Reading a nanobody interface on a barnacle C-type lectin domain, one substitution at a time

The target is a C-type lectin domain family 4 member M-like protein from the barnacle Amphibalanus amphitrite, and the stretch used here may be one domain of a longer protein: MDAGTSTDICACPAGFSRCAGRCLMKLPQDQLNFTEAQEACGSLGAHLAVPRSTAENQCALSMAVGVDTWLGVSDRAVEGVYAAEDGGDPILLSSPFWGTGEPSDATGEFDCVQIWSNAWDDTLCSFNISSICQIRNCLTPECV

The binder is a nanobody of 112 residues, and the starting design was: EVQLVESGGGLVQAGGSLRLSCVASGITLSTYFLAWYRQPPGNERDWVATIYYDQKHYADSVKGRFTVSRDNAKNTLYLQMNSLEPEDTATYYCWDKLRKIWGQGTLVTVSS

Co-folded model of the target and the binder:
Amino acid sequence: MDAGTSTDICACPAGFSRCAGRCLMKLPQDQLNFTEAQEACGSLGAHLAVPRSTAENQCALSMAVGVDTWLGVSDRAVEGVYAAEDGGDPILLSSPFWGTGEPSDATGEFDCVQIWSNAWDDTLCSFNISSICQIRNCLTPECV
Amino acid sequence: EVQLVESGGGLVQAGGSLRLSCVASGITLSTYFLAWYRQPPGNERDWVATIYYDQKHYADSVKGRFTVSRDNAKNTLYLQMNSLEPEDTATYYCWDKLRKIWGQGTLVTVSS
């Protein structure tokens, strides 16, 4: 049996942990701006995490552990339209994951989304913070 | 009620310097996200500078001229403004993002 082959559909690649049917990894680099974080996740075959359910969001919050952490959501391309790196639908302003009063983009410079204080927050893309990666094209149902 | 109070504005000639202060009362200023904004006459508020924990970030229009800092012992946020230009004329406000509160503003007028 090849040591590098897994037959378990619940297995995540090395370095990633399973949570809510997703493979997630908190990057060891903790001082990356948004673009650097995108590139770091990309080098692993991943993208910045995009929680799409309450369970997925709780996974990301638990991995952040109170540390400000990039999510794969930004309105850099179209102001006010929060595009997601998973290629799915934009994140709605009505999403319950936003922190109270967020997004708060007072002058249009807060284009990138982070976990801050256990909720989603728009902020400056130039900040150097932690990151969570999510495996690209990995859709694994929760193990039953 | 908590308040943020700016001071240090005034009239200054182009090329001059001012230091603005923002003092919090009723709370300790957060270490998370403190910012300076400015509102030029007849215009919207514009972001100027942010101190985010130990990181300092500036609008392109003020980089190299302005410095944001914080003195925890005095519960005060500062903005050191050097090489002032007439385009820097505005009311300057401090903002605490954690608490979503603004100061009352301090007017800076830069004459040519």

C-type lectin domains are a large fold family, many of whose members recognize sugars. On this one, the site combines two kinds of surface. One is acidic, with D68, E102, E109, D121 and D122 of the target. The other is greasy and largely aromatic, with F110, W116, L124, F127 and I129. Polar residues such as Q114, S104, S126 and N128 lie among them.

The starting nanobody met this surface with all three of its loops and part of its framework. In CDR1, Y32 hydrogen-bonded to the target's Q114 and D121 and stacked against W116, while F33 sat against F110 and F127. In CDR2, Y52 and Y53 both hydrogen-bonded to D68, Q55 reached the backbone of N128, and H57 bonded to S126. In CDR3, K97 formed a salt bridge with D121, K100 formed one with E102, and L98 rested on W116.

Each variant below was built on the parent sequence, meaning the best design found up to that point. Structures and outcomes alike are computed, drawn from a structure prediction model and its view of the interface, and no experiment has confirmed any of them.

The first variant changed CDR2 position 50. With T50→I, the overall complex was predicted to be more tightly bound, a plain improvement. The threonine had touched only the target's F127; the isoleucine touched both F110 and F127. A likely reason is that a larger, fully nonpolar side chain suits these two aromatic rings better than a small polar one. Not every contact moved the same way, since K97 lost its hydrogen bond to the backbone of D122. I50 was carried forward into the parent sequence.

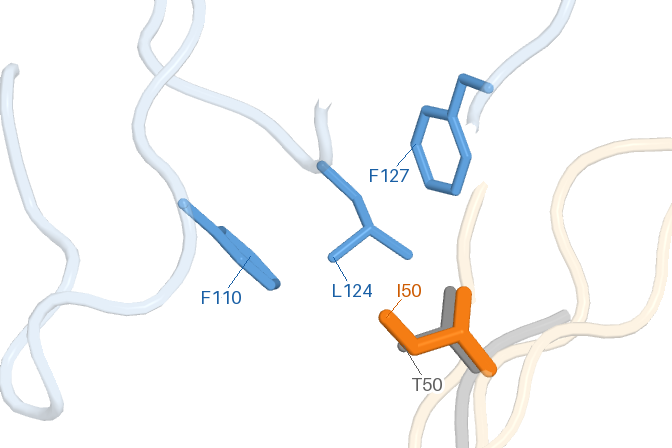
Close-up of T50→I, with the old side chain in gray, the new one in orange and the target's F110, L124 and F127 in blue. Only one of the repeated predictions is pictured each time, with dashes for its possible hydrogen bonds; the description keeps to bonds found in a majority of the models.

Next came Y52, also in CDR2. Predicted binding after Y52→L was far worse than that of the parent sequence. The tyrosine had hydrogen-bonded to the target's D68 while lying against F127 and I129. The leucine kept F127 and picked up L124, but lost I129 and the bond to D68. Leucine has no polar group, so it could not replace that bond, which probably accounts for part of the drop. The parent kept its tyrosine.

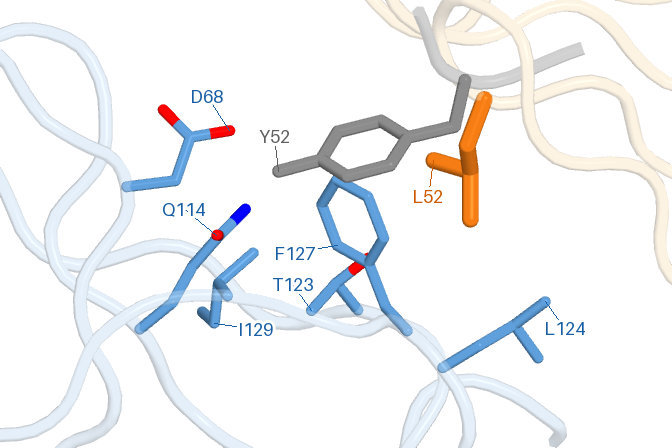
Close-up of Y52→L, with the target's D68, Q114, T123, L124, F127 and I129.

The same leucine was then paired with a change in CDR1. For Y32→D/Y52→L, the predicted binding outlook was strongly negative, and the model could not settle on a reliable arrangement of the two chains. In the parent, Y32 hydrogen-bonded to the target's D68 and W116 and packed against both. Aspartate is small and negatively charged, a doubtful match for a neighborhood that already holds D68. Still, Y52→L had scored far worse by itself, so this pair cannot show how much harm the aspartate added. Neither substitution was kept.

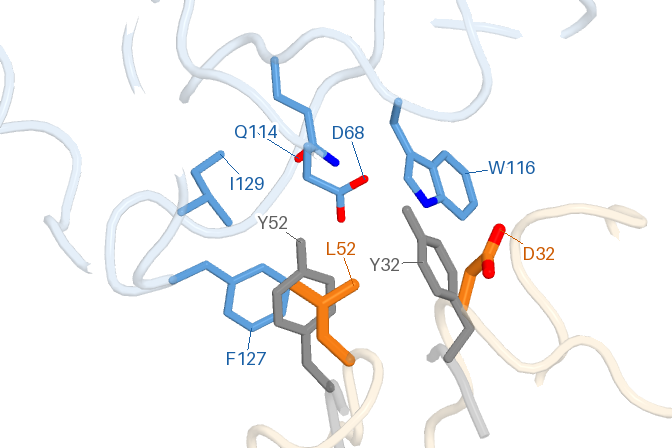
Close-up of Y32→D/Y52→L, with the target's D68, Q114, W116, F127 and I129.

Two CDR1 positions changed together in the following variant. In the T31→I/F33→I variant, the bond with the target was predicted to be stronger than in the parent sequence, by a plain margin. The contacts say little about why. Position 31 had no lasting contact with the target before or after, and at position 33 the isoleucine touched the same F110 and F127 as the phenylalanine had. Nearby, Y32 regained its hydrogen bond to D121, which may have helped. The two substitutions were never separated, so the credit stays shared. Both entered the parent sequence.

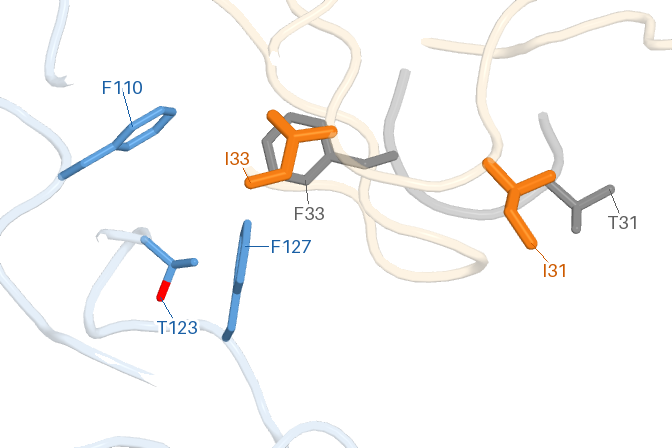
Close-up of T31→I/F33→I, with the target's F110, T123 and F127.

Position 52 was then tested with a different aliphatic residue. With Y52→I, the overall complex was predicted to be much more loosely bound. By now the parent's Y52 hydrogen-bonded to both D68 and Q114 on the target and packed on F127 and I129. The isoleucine held F127 and gained L124, but lost both hydrogen bonds and I129. This resembles the leucine result, and the same inference fits: a purely greasy side chain cannot serve the polar half of this spot. The tyrosine stayed.

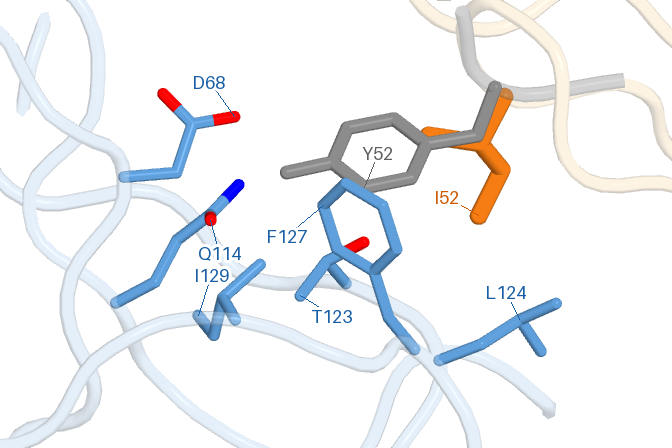
Close-up of Y52→I, with the target's D68, Q114, T123, L124, F127 and I129.

The next variant joined a CDR1 change to one in CDR3. Predicted binding after Y32→F/K97→L was far worse than that of the parent sequence, and no dependable pose emerged. Y32 had been hydrogen-bonded to the target's Q114 and D121, and phenylalanine keeps the ring but lacks the hydroxyl. K97 had formed salt bridges with E102, D121 and D122, and leucine carries no charge to answer them. Either loss could plausibly hurt, and the pair does not reveal which mattered more. The parent was unchanged.

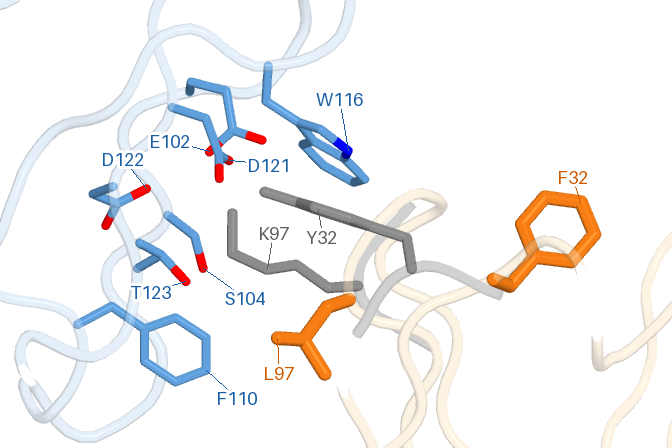
Close-up of Y32→F/K97→L, with the target's E102, S104, F110, W116, D121, D122 and T123.

A gentler test of position 97 kept the positive charge. For K97→R, the predicted binding outlook was negative, a plain loss rather than a large one. The arginine still formed salt bridges with the target's E102, D121 and D122, and still hydrogen-bonded to the backbone of D122. What disappeared was the hydrogen bond to S104 and the packing on D122, along with a few contacts elsewhere, including Y52's bond to Q114. The larger, differently shaped arginine head group may simply fit this pocket of acids less well. Lysine remained in the parent.

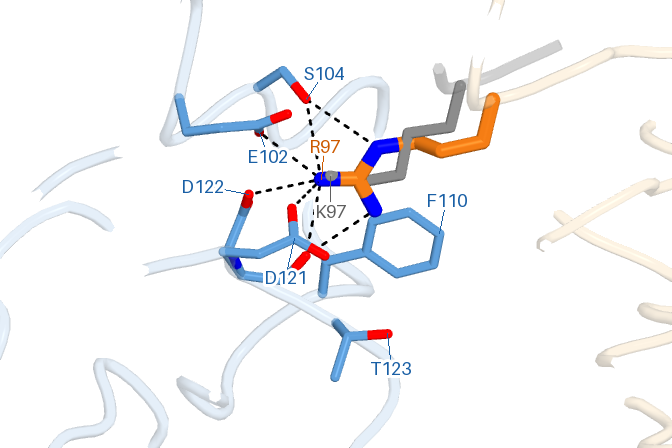
Close-up of K97→R, with the target's E102, S104, F110, D121, D122 and T123.

Two neighboring CDR3 residues changed next. In the L98→K/R99→H variant, the bond with the target was predicted to be stronger than in the parent sequence, again by a plain margin. K98 rested on the target's W116 just as L98 had, and position 99 had no lasting contact with either residue. Elsewhere, I33 gained a contact with T123 while Y32 lost its hydrogen bond to Q114. These contacts do not really explain the gain, and the pair leaves open which substitution supplied it. Both became part of the parent sequence.

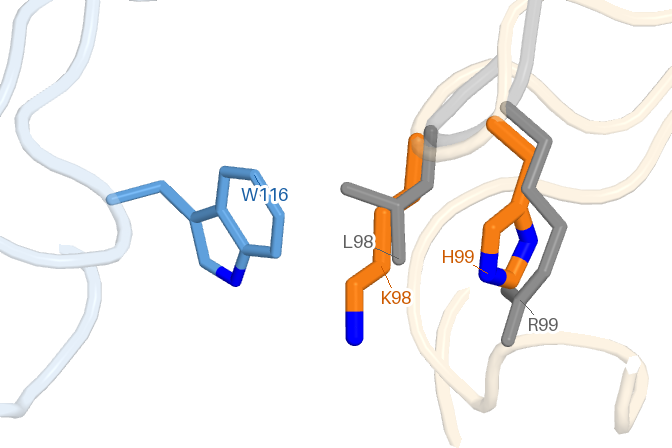
Close-up of L98→K/R99→H, with the target's W116.

Positions 50 and 97 were then altered together. With I50→V/K97→Y, the overall complex was predicted to be much more loosely bound, and the model found no trustworthy arrangement. I50 had been touching the target's F110, L124 and F127, and valine is only slightly smaller. K97 had been holding three acidic residues, and tyrosine cannot form a salt bridge with them. The missing charge is the more obvious suspect, though the pair does not prove it. Neither change was carried forward.

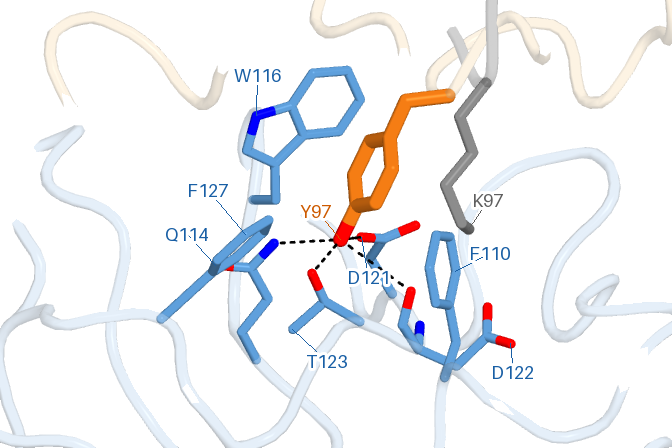
Close-up of K97→Y from the I50→V/K97→Y variant, with the target's F110, Q114, W116, D121, D122, T123 and F127.

CDR1 position 32 was next changed alone. Predicted binding after Y32→P was far worse than that of the parent sequence. The tyrosine had packed on the target's W116 and D121 and hydrogen-bonded to D121; the proline made no steady contact with the target at all. Its neighbors shifted too, as Y52 lost its bond to Q114 and Y53 its bond to D68. Proline has neither an aromatic ring nor a hydroxyl, so the loss of both is a reasonable explanation. The parent kept Y32.

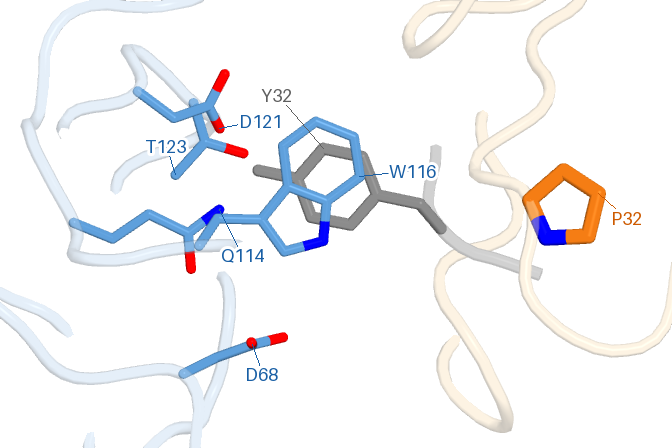
Close-up of Y32→P, with the target's D68, Q114, W116, D121 and T123.

Another pair combined CDR1 and CDR2. For I33→P/I50→T, the predicted binding outlook was strongly negative. P33 traded the target's T123 and F127 for W116, and T50 kept L124 and F127 but lost F110. Y32 also lost its contacts with D121. Threonine at position 50 was the original residue, and replacing it had brought only a plain gain, so the proline may well have contributed to this larger drop. That remains an inference, as I33→P was not tried alone. The parent stood.

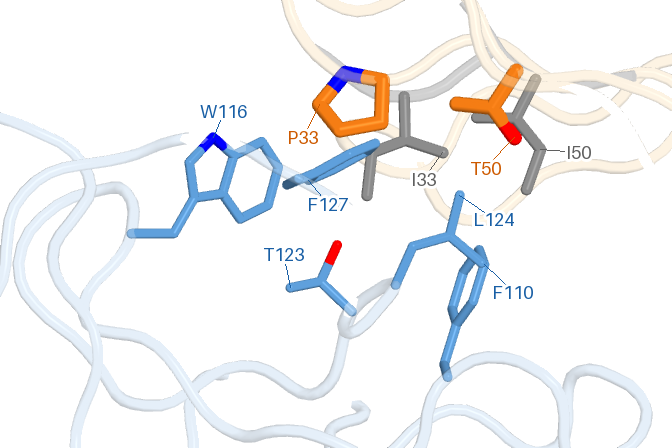
Close-up of I33→P/I50→T, with the target's F110, W116, T123, L124 and F127.

The next variant restored the starting residues at two positions. In the I33→F/K98→L variant, the bond with the target was predicted to be far weaker than in the parent sequence. F33 recovered its old contacts with F110 and F127 but lost T123. L98 no longer held W116, and Y32 lost its hydrogen bond and packing on D121. An earlier parent had carried both F33 and L98, though with different residues at 31 and 99, so neither is unworkable in every setting. The lost contacts fit the drop without assigning it to one substitution. I33 and K98 stayed.

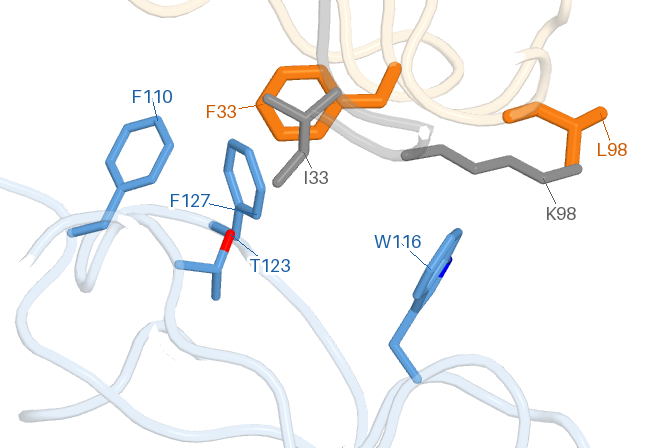
Close-up of I33→F/K98→L, with the target's F110, W116, T123 and F127.

Position 32 then received a positive charge, alongside a small trim at position 33. With Y32→R/I33→V, the overall complex was predicted to be much more loosely bound. R32 formed a salt bridge with the target's D68 and still packed on W116, but the contacts with D121 were gone. V33 kept F127 and lost T123. Evidently a new salt bridge did not make up for the rest, perhaps because arginine lacks tyrosine's aromatic ring. The two changes were not separated, and the parent was unchanged.

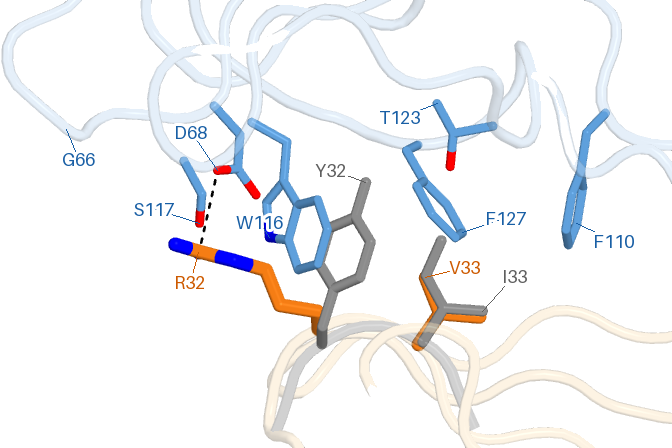
Close-up of Y32→R/I33→V, with the target's G66, D68, F110, W116, S117, T123 and F127.

Two more CDR2 residues followed. Predicted binding after Y53→F/Q55→E was far worse than that of the parent sequence. Y53 had hydrogen-bonded to the target's D68 and W116; F53, without the hydroxyl, kept only a faint touch on D68. Q55 had packed on N128 and hydrogen-bonded to its backbone, while E55 kept a hydrogen bond to N128 but not the packing. Losing the tyrosine's hydroxyl is a plausible cause, yet the glutamate's added negative charge could also have hurt. Both original residues were retained.

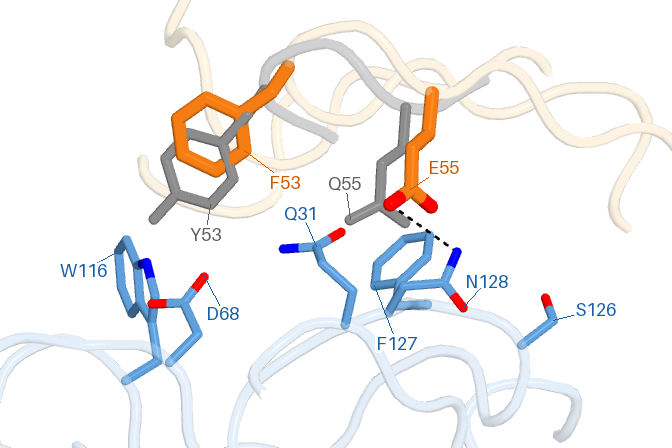
Close-up of Y53→F/Q55→E, with the target's Q31, D68, W116, S126, F127 and N128.

Position 50 came up once more, this time alone. For I50→L, the predicted binding outlook was neutral, about level with the parent sequence. The leucine touched the same three target residues as the isoleucine: F110, L124 and F127. Y32 gained a hydrogen bond to Q114, while W95 lost its packing on A106. The two side chains are equally greasy and similar in size, which fits the even result. With no gain to carry forward, I50 remained.

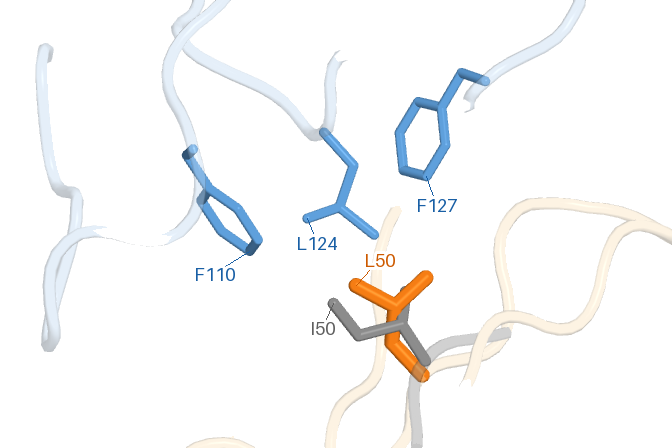
Close-up of I50→L, with the target's F110, L124 and F127.

That was the last variant, and the best design overall was the parent as it then stood, with T31→I, F33→I, T50→I, L98→K and R99→H relative to the start. It was predicted to bind far better than the starting nanobody, with a confidently modelled interface: EVQLVESGGGLVQAGGSLRLSCVASGITLSIYILAWYRQPPGNERDWVAIIYYDQKHYADSVKGRFTVSRDNAKNTLYLQMNSLEPEDTATYYCWDKKHKIWGQGTLVTVSS

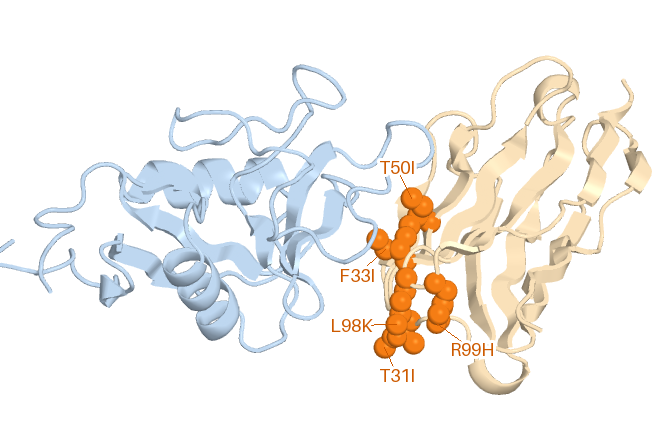
The whole final complex, with the target in pale blue, the binder in pale orange and the side chains that differ from the start shown as orange spheres.

What does this target want from a binder? The predictions favor side chains that can be greasy and polar at once. Position 52 is the clearest case: its tyrosine spans F127 and I129 on one side and D68 and Q114 on the other, and both aliphatic replacements were predicted to be far worse. Position 32 also favors tyrosine, against W116 and D121. Proline failed there alone, while aspartate, phenylalanine and arginine fell short only in company with other changes. Y53 and Q55 look worth keeping, though they were tested only as a pair.

Position 97 wants lysine, facing E102, D121 and D122. Arginine was predicted to be worse despite keeping the charge, and the uncharged replacements did badly in pairs. Position 50 wants a mid-sized aliphatic residue against F110, L124 and F127, with isoleucine and leucine about equal and both apparently preferable to threonine. Isoleucine at 33 and lysine at 98 belong to the best design, but their gains came with partners, so the preference is less certain.

The things to avoid follow from this: purely greasy side chains where D68 and Q114 need a polar partner, loss of the positive charge at 97, and proline at 32. Added negative charge near the target's acids also looks risky, though it was never tested alone.